# Reading a nanobody's interface with a TerB family protein

The target is a TerB family tellurite resistance protein from Bacteroidota, possibly a single domain of it, and the binder is a nanobody. All structures and binding effects described here are computer predictions, not laboratory measurements.

Target sequence: MQNESYHLGLLHFVHLLVTVDGHIDERERAAILAIKKEENISDKVFHDFEMKAESASEPEIYTDGIAYFAAYTDEEKLAAFVHLYKLAEADASITNKEVRFLLYGLKATKISFEDVVLTAGMSGK

Starting nanobody: QVQLVESGGALVQPGGSLRLSCAASGFLFDFNIARWYRQAPGKEREWVAGMAIQEDVKSYEDSVKGRFTISRDDARNTVYLQMNSLKPEDTAVYYCNVKGGDDYWGQGTQVTVSS

Folding the sequences together gives this model.
């Protein structure tokens, strides 16, 4: 069971998206905490990532995130991108183009953006 | 138990080049991430370069981008840092880090850039 690796990868990509415009605002922090609750991310894993994020540069977070994502199952990849899509829907400062670009950059070949949108809509009702 | 041994640190003039090596006692492909850090006197340790080993994706701190290259040789179980166009501000102890489940660190190698 590698839930910690899944959680760390998710936190890396959530961080990259919310910091695209610099400062993390109250809406973005609330969204991050909602993801923590939904995925049952432990306080230790969450705190350890927050400490890393305070000092780590964007390129460092990106490269580490890629390494975590590479070990994802197809189900984990989809679940992660559903979170990122929902974040972009809730936060006007994050666009679907940024989520789509990240999906392409990670070469998640078995997962289309349309699959992400469909899956997110099913969980929304 | 994995051990990392850095080598290649030296005194060099500004504009010079060095290649740092980090030899791992285990198989390098068993790890997910390789990184180089550095620590200058009186400063915090800072990330310099990283590599997602399986994906061969590399990234660099802004101040070294275009001058430094991280790479690996799987047959030798070694990670490299090629450092070109060295500047006095690159003076530091350089540390190798690899991560799989746990983090492993080397003891460091001194790089000094001075006239």
């Amino acid at each position: 069971m590698q839930n910690e690796s899944y959680h760390l990868g998710l936190l890396h990509f959530v961080h990259l998206l919310v910091t695209v415009d610099g400062h993390i605002d109250e809406r973005e922090r609330a969204a991050i905490l909602a993801i923590k609750k939904e995925e049952n991310i432990s306080d230790k894993v969450f705190h350890d990532f927050e400490m890393k994020a305070e000092s780590a540069s964007e390129p460092e977070i990106y490269t580490d995130g890629i390494a975590y994502f590479a070990a994802y199952t197809d189900e984990e990849k989809l679940a992660a991108f559903v979170h990122l899509y929902k974040l972009a829907e809730a936060d006007a400062s994050i666009t679907n183009k940024e989520v789509r670009f990240l999906l392409y950059g990670l070469k998640a070949t078995k997962i289309s953006f349309e699959d992400v949108v469909l899956t997110a809509g099913m969980s929304g009702k | 138990q994995v051990q990392l041994v850095e080598s290649g640190g030296a005194l060099v003039q500004p504009g010079g080049s060095l290649r740092l090596s980090c030899a791992a006692s285990g198989f390098l492909f068993d790890f997910n991430i390789a990184r180089w850090y550095r620590q200058a006197p009186g400063k915090e340790r800072e990330w310099v370069a990283g590599m997602a080993i399986q994906e061969d994706v590399k990234s660099y701190e802004d101040s070294v981008k275009g001058r430094f290259t991280i790479s690996r040789d799987d047959a030798r179980n070694t990670v490299y840092l090629q450092m070109n166009s060295l500047k006095p501000e690159d003076t530091a102890v350089y540390y190798c880090n690899v991560k799989g489940g746990d983090d492993y660190w080397g003891q460091g190698t001194q790089v000094t850039v001075s006239s």

Residues are numbered sequentially along each chain, without an antibody numbering scheme.

The starting design lies against a helical stretch of the target. From the binder's CDR1, Ile33 rests on target Asp64 and Ala67, while Arg35 forms a salt bridge with Asp64, close to the like charge of target Lys52. In the framework, Tyr37 hydrogen-bonds to target Glu60, and Trp47 covers target Pro59 and Glu60. In CDR2, Ala52, Glu55 and Val57 gather around target Ile66, and Ser59 hydrogen-bonds to the target's Thr63 and Pro59 backbone. Lys99 of CDR3 leans on target Tyr68.

Each trial makes substitutions in the incumbent, the best design so far, and is compared with it.

## The loops facing target Asp64 and Tyr68

Q: What does Ile33Leu + Arg35His + Lys99Pro do, spanning CDR1 and CDR3?

A: The predicted effect is neutral, and the starting design remains the incumbent. Leucine, an isomer of isoleucine, keeps the contacts with target Asp64 and Ala67. His35 replaces the salt bridge to Asp64 with a hydrogen bond and is no longer a like charge beside target Lys52, while Pro99 lets go of target Tyr68. Gains and losses may be cancelling.

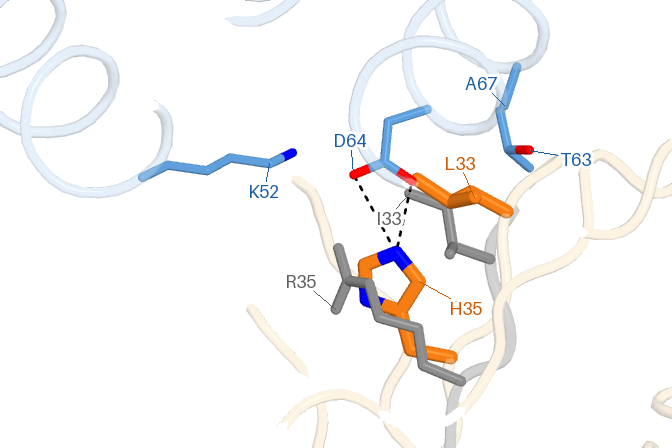
Ile33Leu and Arg35His near target Lys52, Thr63, Asp64 and Ala67, with old side chains in gray, new ones in orange and target residues in blue. Only one of the repeated predictions is pictured each time, with dashes for its possible hydrogen bonds; the text follows the consensus of the predictions, so the two can differ.

Q: How does Ile33Tyr fare in CDR1?

A: It underperforms badly in silico. Isoleucine sits against target Asp64 and Ala67, whereas the tyrosine variant cannot be placed reliably on the target. Since leucine keeps those contacts, the likely trouble is an aromatic ring too large for the space.

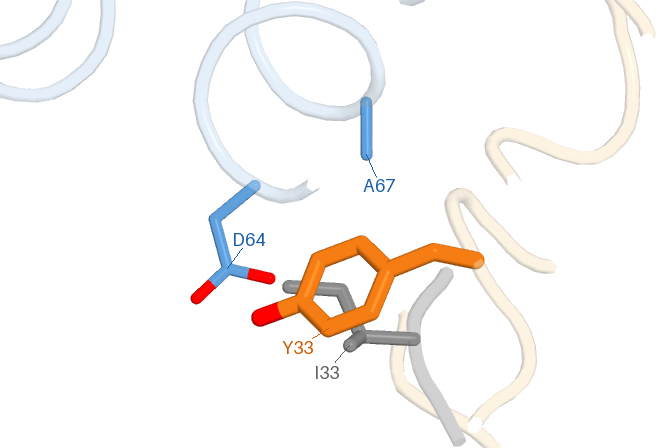
Ile33Tyr beside target Asp64 and Ala67.

## CDR2 along the target helix

Q: Does Val57Met change the prediction?

A: Yes, the predicted effect is negative. Valine presses a short, branched side chain against target Ile66, and with methionine the binding arrangement becomes uncertain. Both are hydrophobic, so the extra length and flexibility are probably what fit less well.

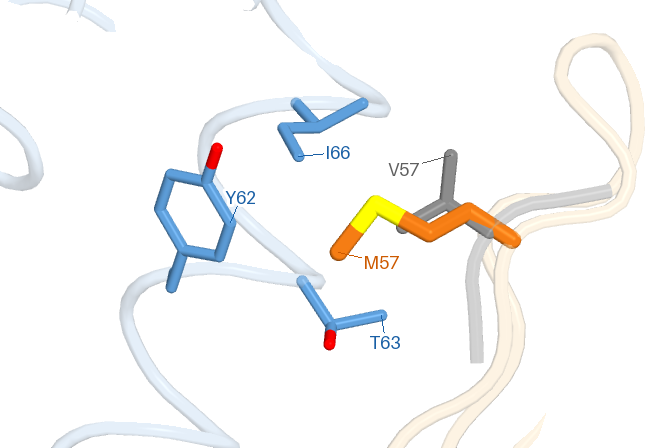
Val57Met near target Tyr62, Thr63 and Ile66.

Q: What comes of Ala52Phe + Val57Ala + Ser59Gln?

A: This variant falls far below the incumbent in silico. In the incumbent, Ala52 nestles against target Ile66 and Ala67, Val57 touches Ile66, and Ser59 hydrogen-bonds to target Pro59 and Thr63. No dependable complex emerges after the change. Crowding by phenylalanine, lost packing from alanine or glutamine's longer reach could each contribute.

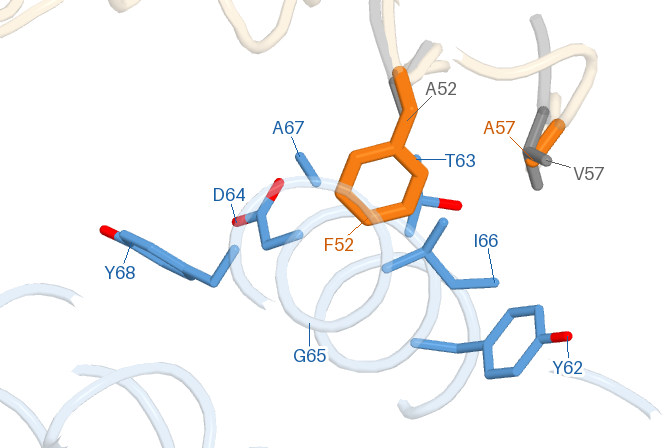
Ala52Phe and Val57Ala, laid onto the earlier design's pose, along target Tyr62 to Tyr68.

Q: What if Gly50Asp adds an acidic side chain?

A: The predicted effect is strongly negative. Gly50 only grazes target Thr63, and the aspartate variant has no well-defined position on the target. A light contact from glycine need not mean spare room, since the helix may approach so closely because there is no side chain. Nearby target Glu60 and Asp64 could also repel the charge.

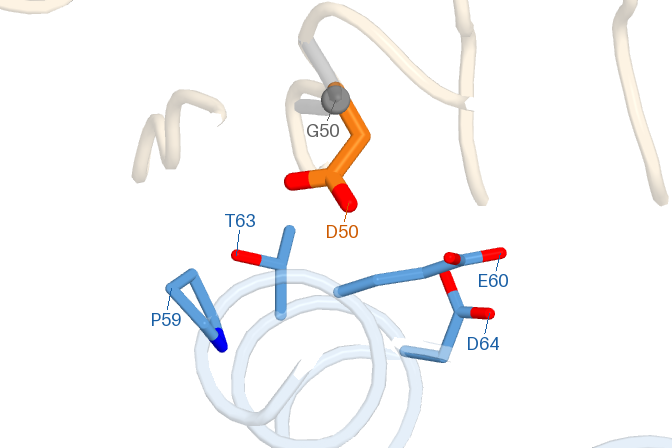
Gly50Asp, laid onto the earlier design's pose, near target Pro59, Glu60, Thr63 and Asp64.

Q: And what about the uncharged Gly50Leu?

A: It also underperforms by a wide margin in silico. Again a faint touch on target Thr63 gives way to an uncertain complex. With an acidic and a hydrophobic residue faring alike, the simplest inference is a lack of space or a backbone that needs glycine.

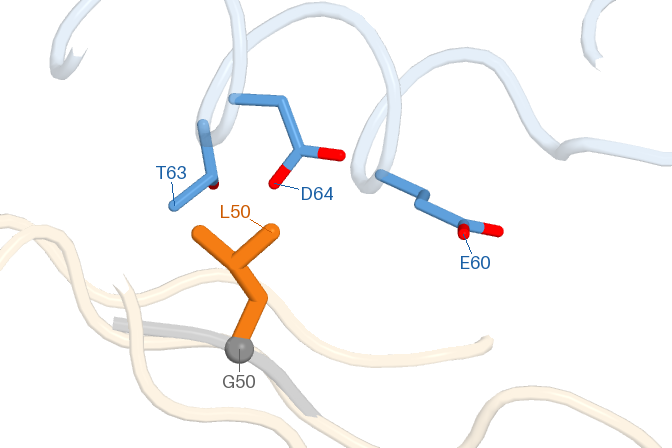
Gly50Leu, laid onto the earlier design's pose, near target Glu60, Thr63 and Asp64.

Q: Where does Gln54Leu leave the design?

A: It underperforms in silico, so the incumbent stands. Gln54 has no persistent contact with the target, yet the leucine variant is not docked with confidence. The contacts do not explain this, though a polar residue may suit the loop better.

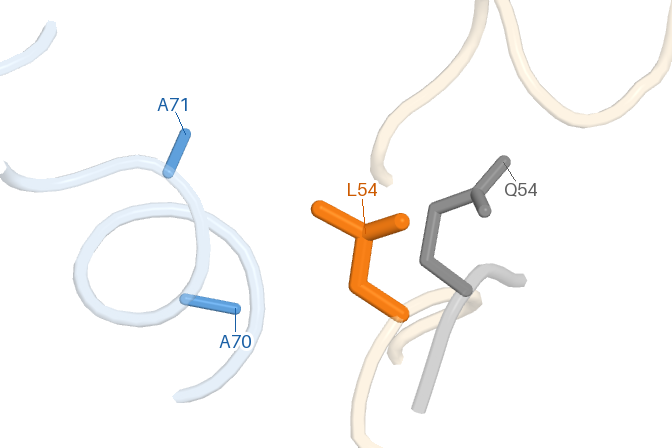
Gln54Leu near target Ala70 and Ala71.

Q: What is the effect of Ser59Asn?

A: The predicted effect is positive, and this variant becomes the incumbent. Like serine, the binder's Asn59 lies against the target's Pro59 and hydrogen-bonds to Thr63, but the bond to the Pro59 backbone disappears. The contacts alone do not account for the gain; the somewhat larger amide may fill the site better.

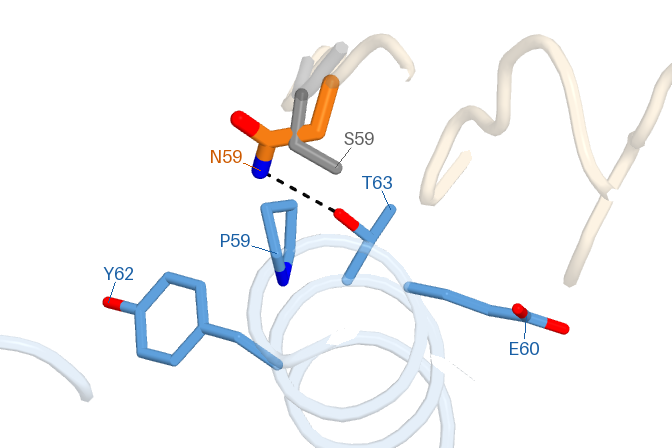
Ser59Asn among target Pro59, Glu60, Tyr62 and Thr63.

Q: With Asn59 carried forward, how does Ala52Asn compare?

A: It underperforms severely in silico. Alanine's methyl group meets target Ile66 and Ala67, and with asparagine the prediction settles on no trustworthy arrangement. A larger, polar group probably suits this close nonpolar patch poorly. A size limit would also fit the earlier variant containing Phe52.

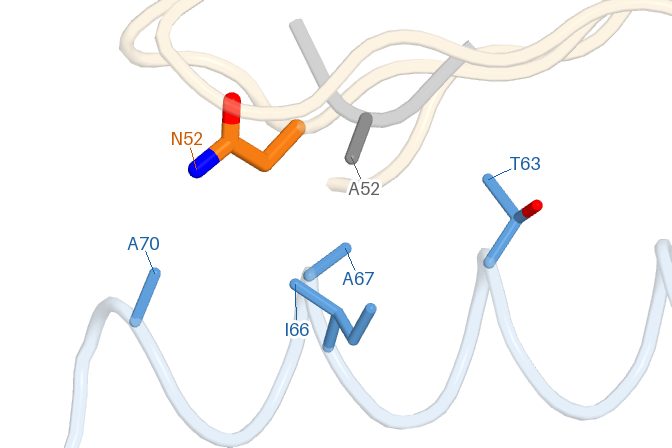
Ala52Asn near target Thr63, Ile66, Ala67 and Ala70.

## Across the three loops

Q: What happens with Asn32Gln + Glu55Leu + Lys99Glu, one substitution in each CDR?

A: The combination outperforms in silico and takes over as the incumbent. Asn32 only brushes target Ala67, whereas the longer Gln32 hydrogen-bonds to target Ser5. Leu55 keeps glutamate's contacts with target Ile66 and Ala70 without bringing a charge to that hydrophobic surface. Glu99 lies against target Tyr68 as lysine does and adds a hydrogen bond to it. Meanwhile, binder Asn59 loses its bond to target Thr63. Each substitution is plausibly helpful, but none can be credited separately.

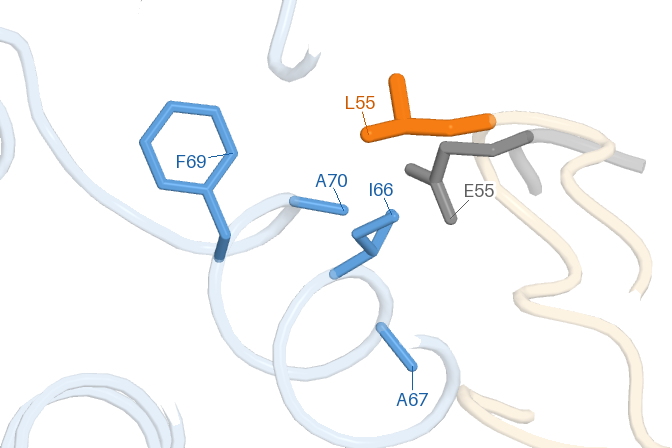
Glu55Leu beside target Ile66, Ala67, Phe69 and Ala70.

Q: How does the new incumbent respond to Arg35Glu + Gly50Leu + Leu55Phe?

A: The predicted effect is sharply negative, with no reliable placement on the target. Glu35 puts an acid where arginine pairs with target Asp64, and Phe55 adds bulk where leucine meets target Ile66 and Ala70. Gly50Leu, next to target Thr63, is already very costly alone, so this trial says little about the other two.

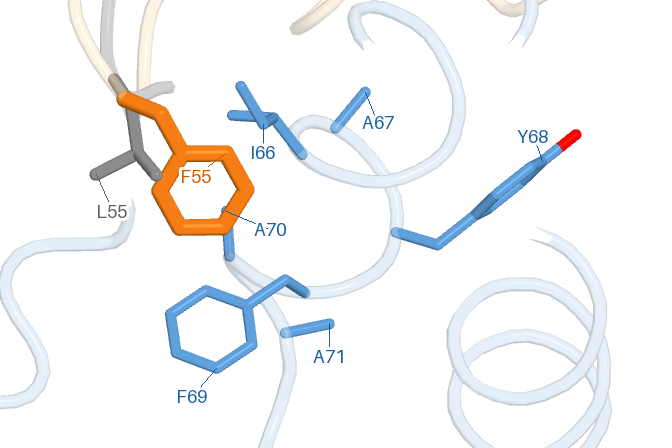
Leu55Phe, laid onto the earlier design's pose, along target Ile66 to Ala71.

Q: What follows from Leu55Ile + Asn59Arg + Glu99Trp?

A: In silico, it trails the incumbent by a long way. The original residues contact target Ile66 and Ala70, Pro59, and Tyr68 respectively, and the variant's position is too uncertain to assign new contacts. Isoleucine moves a branch point, arginine is much longer than asparagine, and tryptophan removes the carboxylate that bonds to Tyr68. Any of these could be responsible.

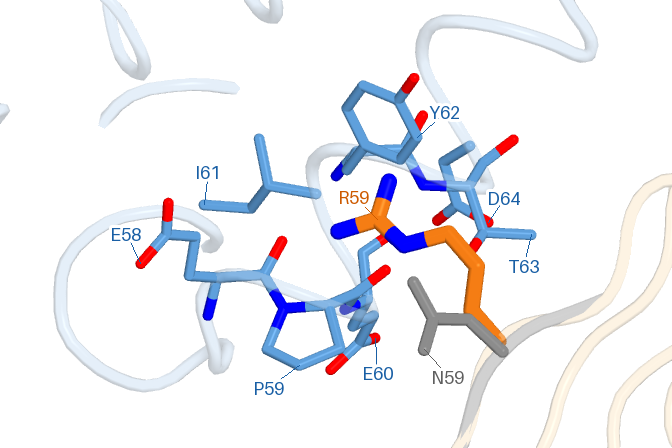
Asn59Arg, laid onto the earlier design's pose, near target Glu58 to Asp64.

Q: What does Arg35Ile do by itself in CDR1?

A: It underperforms heavily in silico. Isoleucine removes the like charge near target Lys52, but also the salt bridge to target Asp64, and the complex becomes ill-defined. Asp64 seems to need a polar partner, which both arginine and the earlier histidine provide.

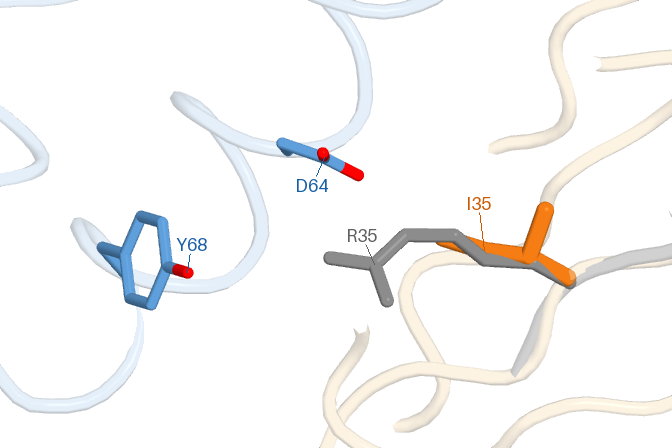
Arg35Ile, laid onto the earlier design's pose, near target Asp64 and Tyr68.

## The margins of the interface

Q: How does Lys58Ile fare in CDR2?

A: It performs about level with the incumbent in silico and is not carried forward. Neither lysine nor isoleucine holds a contact with the target. The neighboring Asn59 regains its hydrogen bond to target Thr63 without a predicted benefit, suggesting that this bond is not decisive.

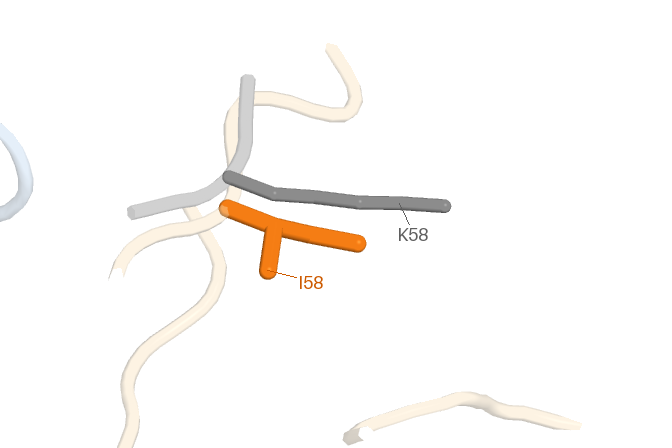
Lys58Ile, with no target residue close enough to be drawn.

Q: And Gly101Lys, in CDR3?

A: It outperforms in silico, making it the new incumbent. Neither glycine nor lysine keeps in touch with the target, but binder Leu55 gains a contact with target Leu106. The effect appears indirect. Lysine might restrain the loop or complement the target's acidic surface from a distance, though the contacts establish neither idea.

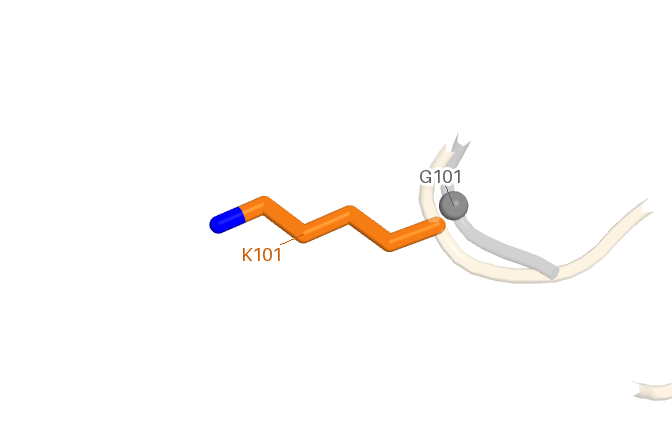
Gly101Lys, with no target residue near enough to appear.

## CDR1 against the helix

Q: With Lys101 in place, what does Ile33Phe do?

A: Its predicted effect is strongly negative. Ile33 now fits against target Tyr68 as well as Asp64 and Ala67, while the phenylalanine variant finds no convincing position. Phenylalanine lacks tyrosine's hydroxyl, so their shared result points to the bulk of the ring.

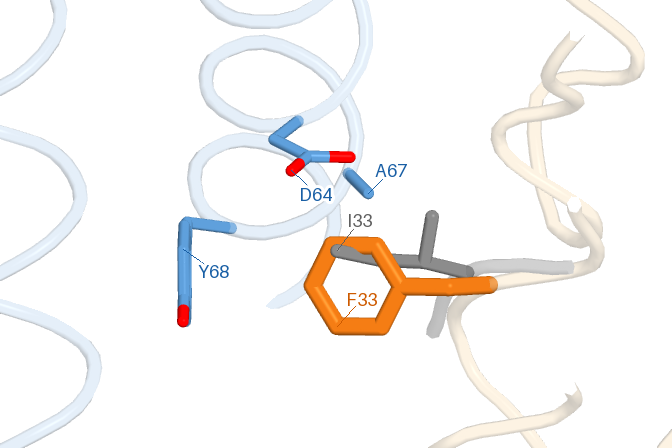
Ile33Phe beside target Asp64, Ala67 and Tyr68.

Q: How does Arg35Leu compare with the incumbent?

A: It greatly underperforms in silico. The salt bridge to target Asp64 is removed, and the docking is again unresolved. Leucine and isoleucine differ in shape but both lack a hydrogen-bonding side chain, supporting the inference that a partner for Asp64 matters more than avoiding target Lys52.

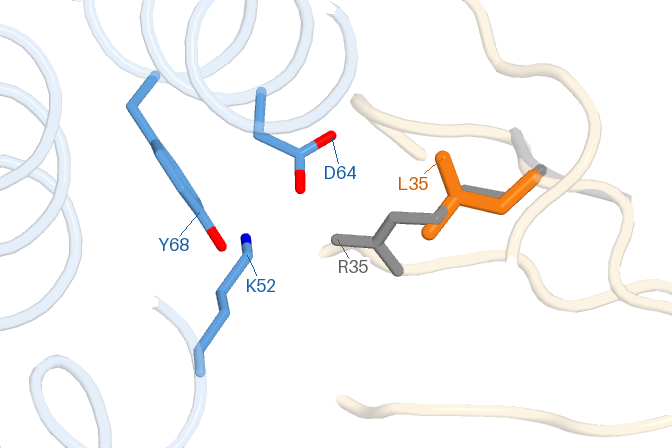
Arg35Leu, laid onto the earlier design's pose, near target Lys52, Asp64 and Tyr68.

Q: What does Ile33Tyr do in the current background?

A: Once more the predicted effect is very negative, and the incumbent stays. Isoleucine's contacts with target Asp64, Ala67 and Tyr68 give way to an unreliable complex. The substitutions gathered elsewhere have apparently made no room for a ring.

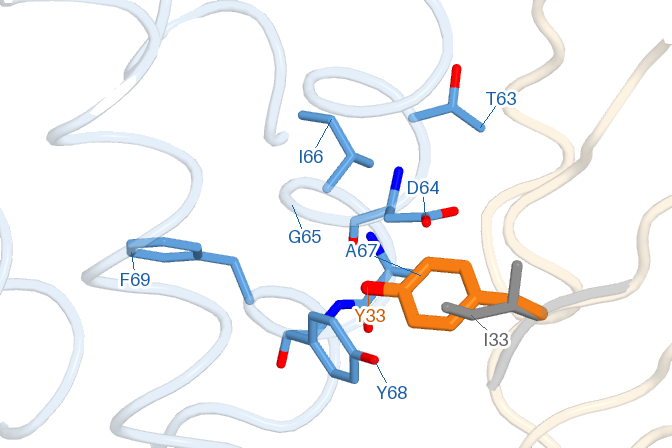
Ile33Tyr, laid onto the earlier design's pose, along target Thr63 to Phe69.

## The interface as a whole

The overall best design carries Asn32Gln + Glu55Leu + Ser59Asn + Lys99Glu + Gly101Lys. It far outperforms the starting design in silico, and its interface is predicted with confidence. Binder Gln54 now touches target Ala70, while the starting hydrogen bond from Tyr37 to target Glu60 no longer features.

Final nanobody: QVQLVESGGALVQPGGSLRLSCAASGFLFDFQIARWYRQAPGKEREWVAGMAIQLDVKNYEDSVKGRFTISRDDARNTVYLQMNSLKPEDTAVYYCNVEGKDDYWGQGTQVTVSS

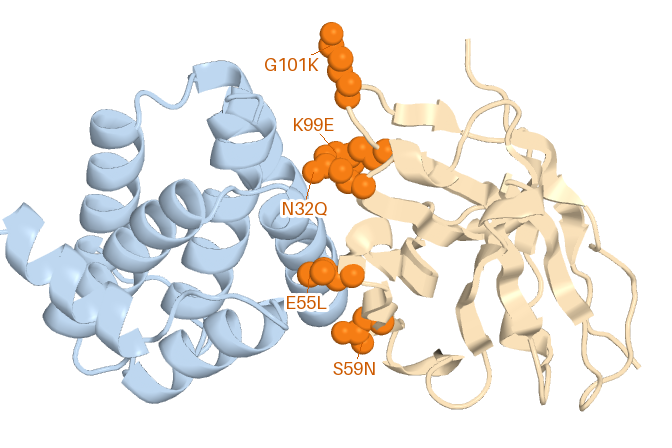
The whole final complex, with the target in pale blue, the binder in pale orange and side chains that differ from the start as orange spheres.

The predictions favor a close, compact fit along the target helix. Binder Ile33, Ala52, Leu55 and Val57 supply aliphatic side chains for the surface around target Ile66, Ala67 and Ala70, with Gly50 leaving room at Thr63. Binder Trp47 and Asn59 cover target Pro59, where asparagine is preferred to serine.

Polar partners complete the interface. Target Asp64 appears to want a hydrogen-bond donor at binder position 35, with arginine retained and histidine tolerated in one combination. Binder Gln32 bonds to target Ser5 and Glu99 to target Tyr68, although their benefit is shown only together with Leu55. Lys101 is favored without direct contact.

The predictions argue against aromatic rings at binder position 33, hydrophobic replacements at 35, added side chains at 50, larger residues at 52, leucine at 54 and methionine at 57.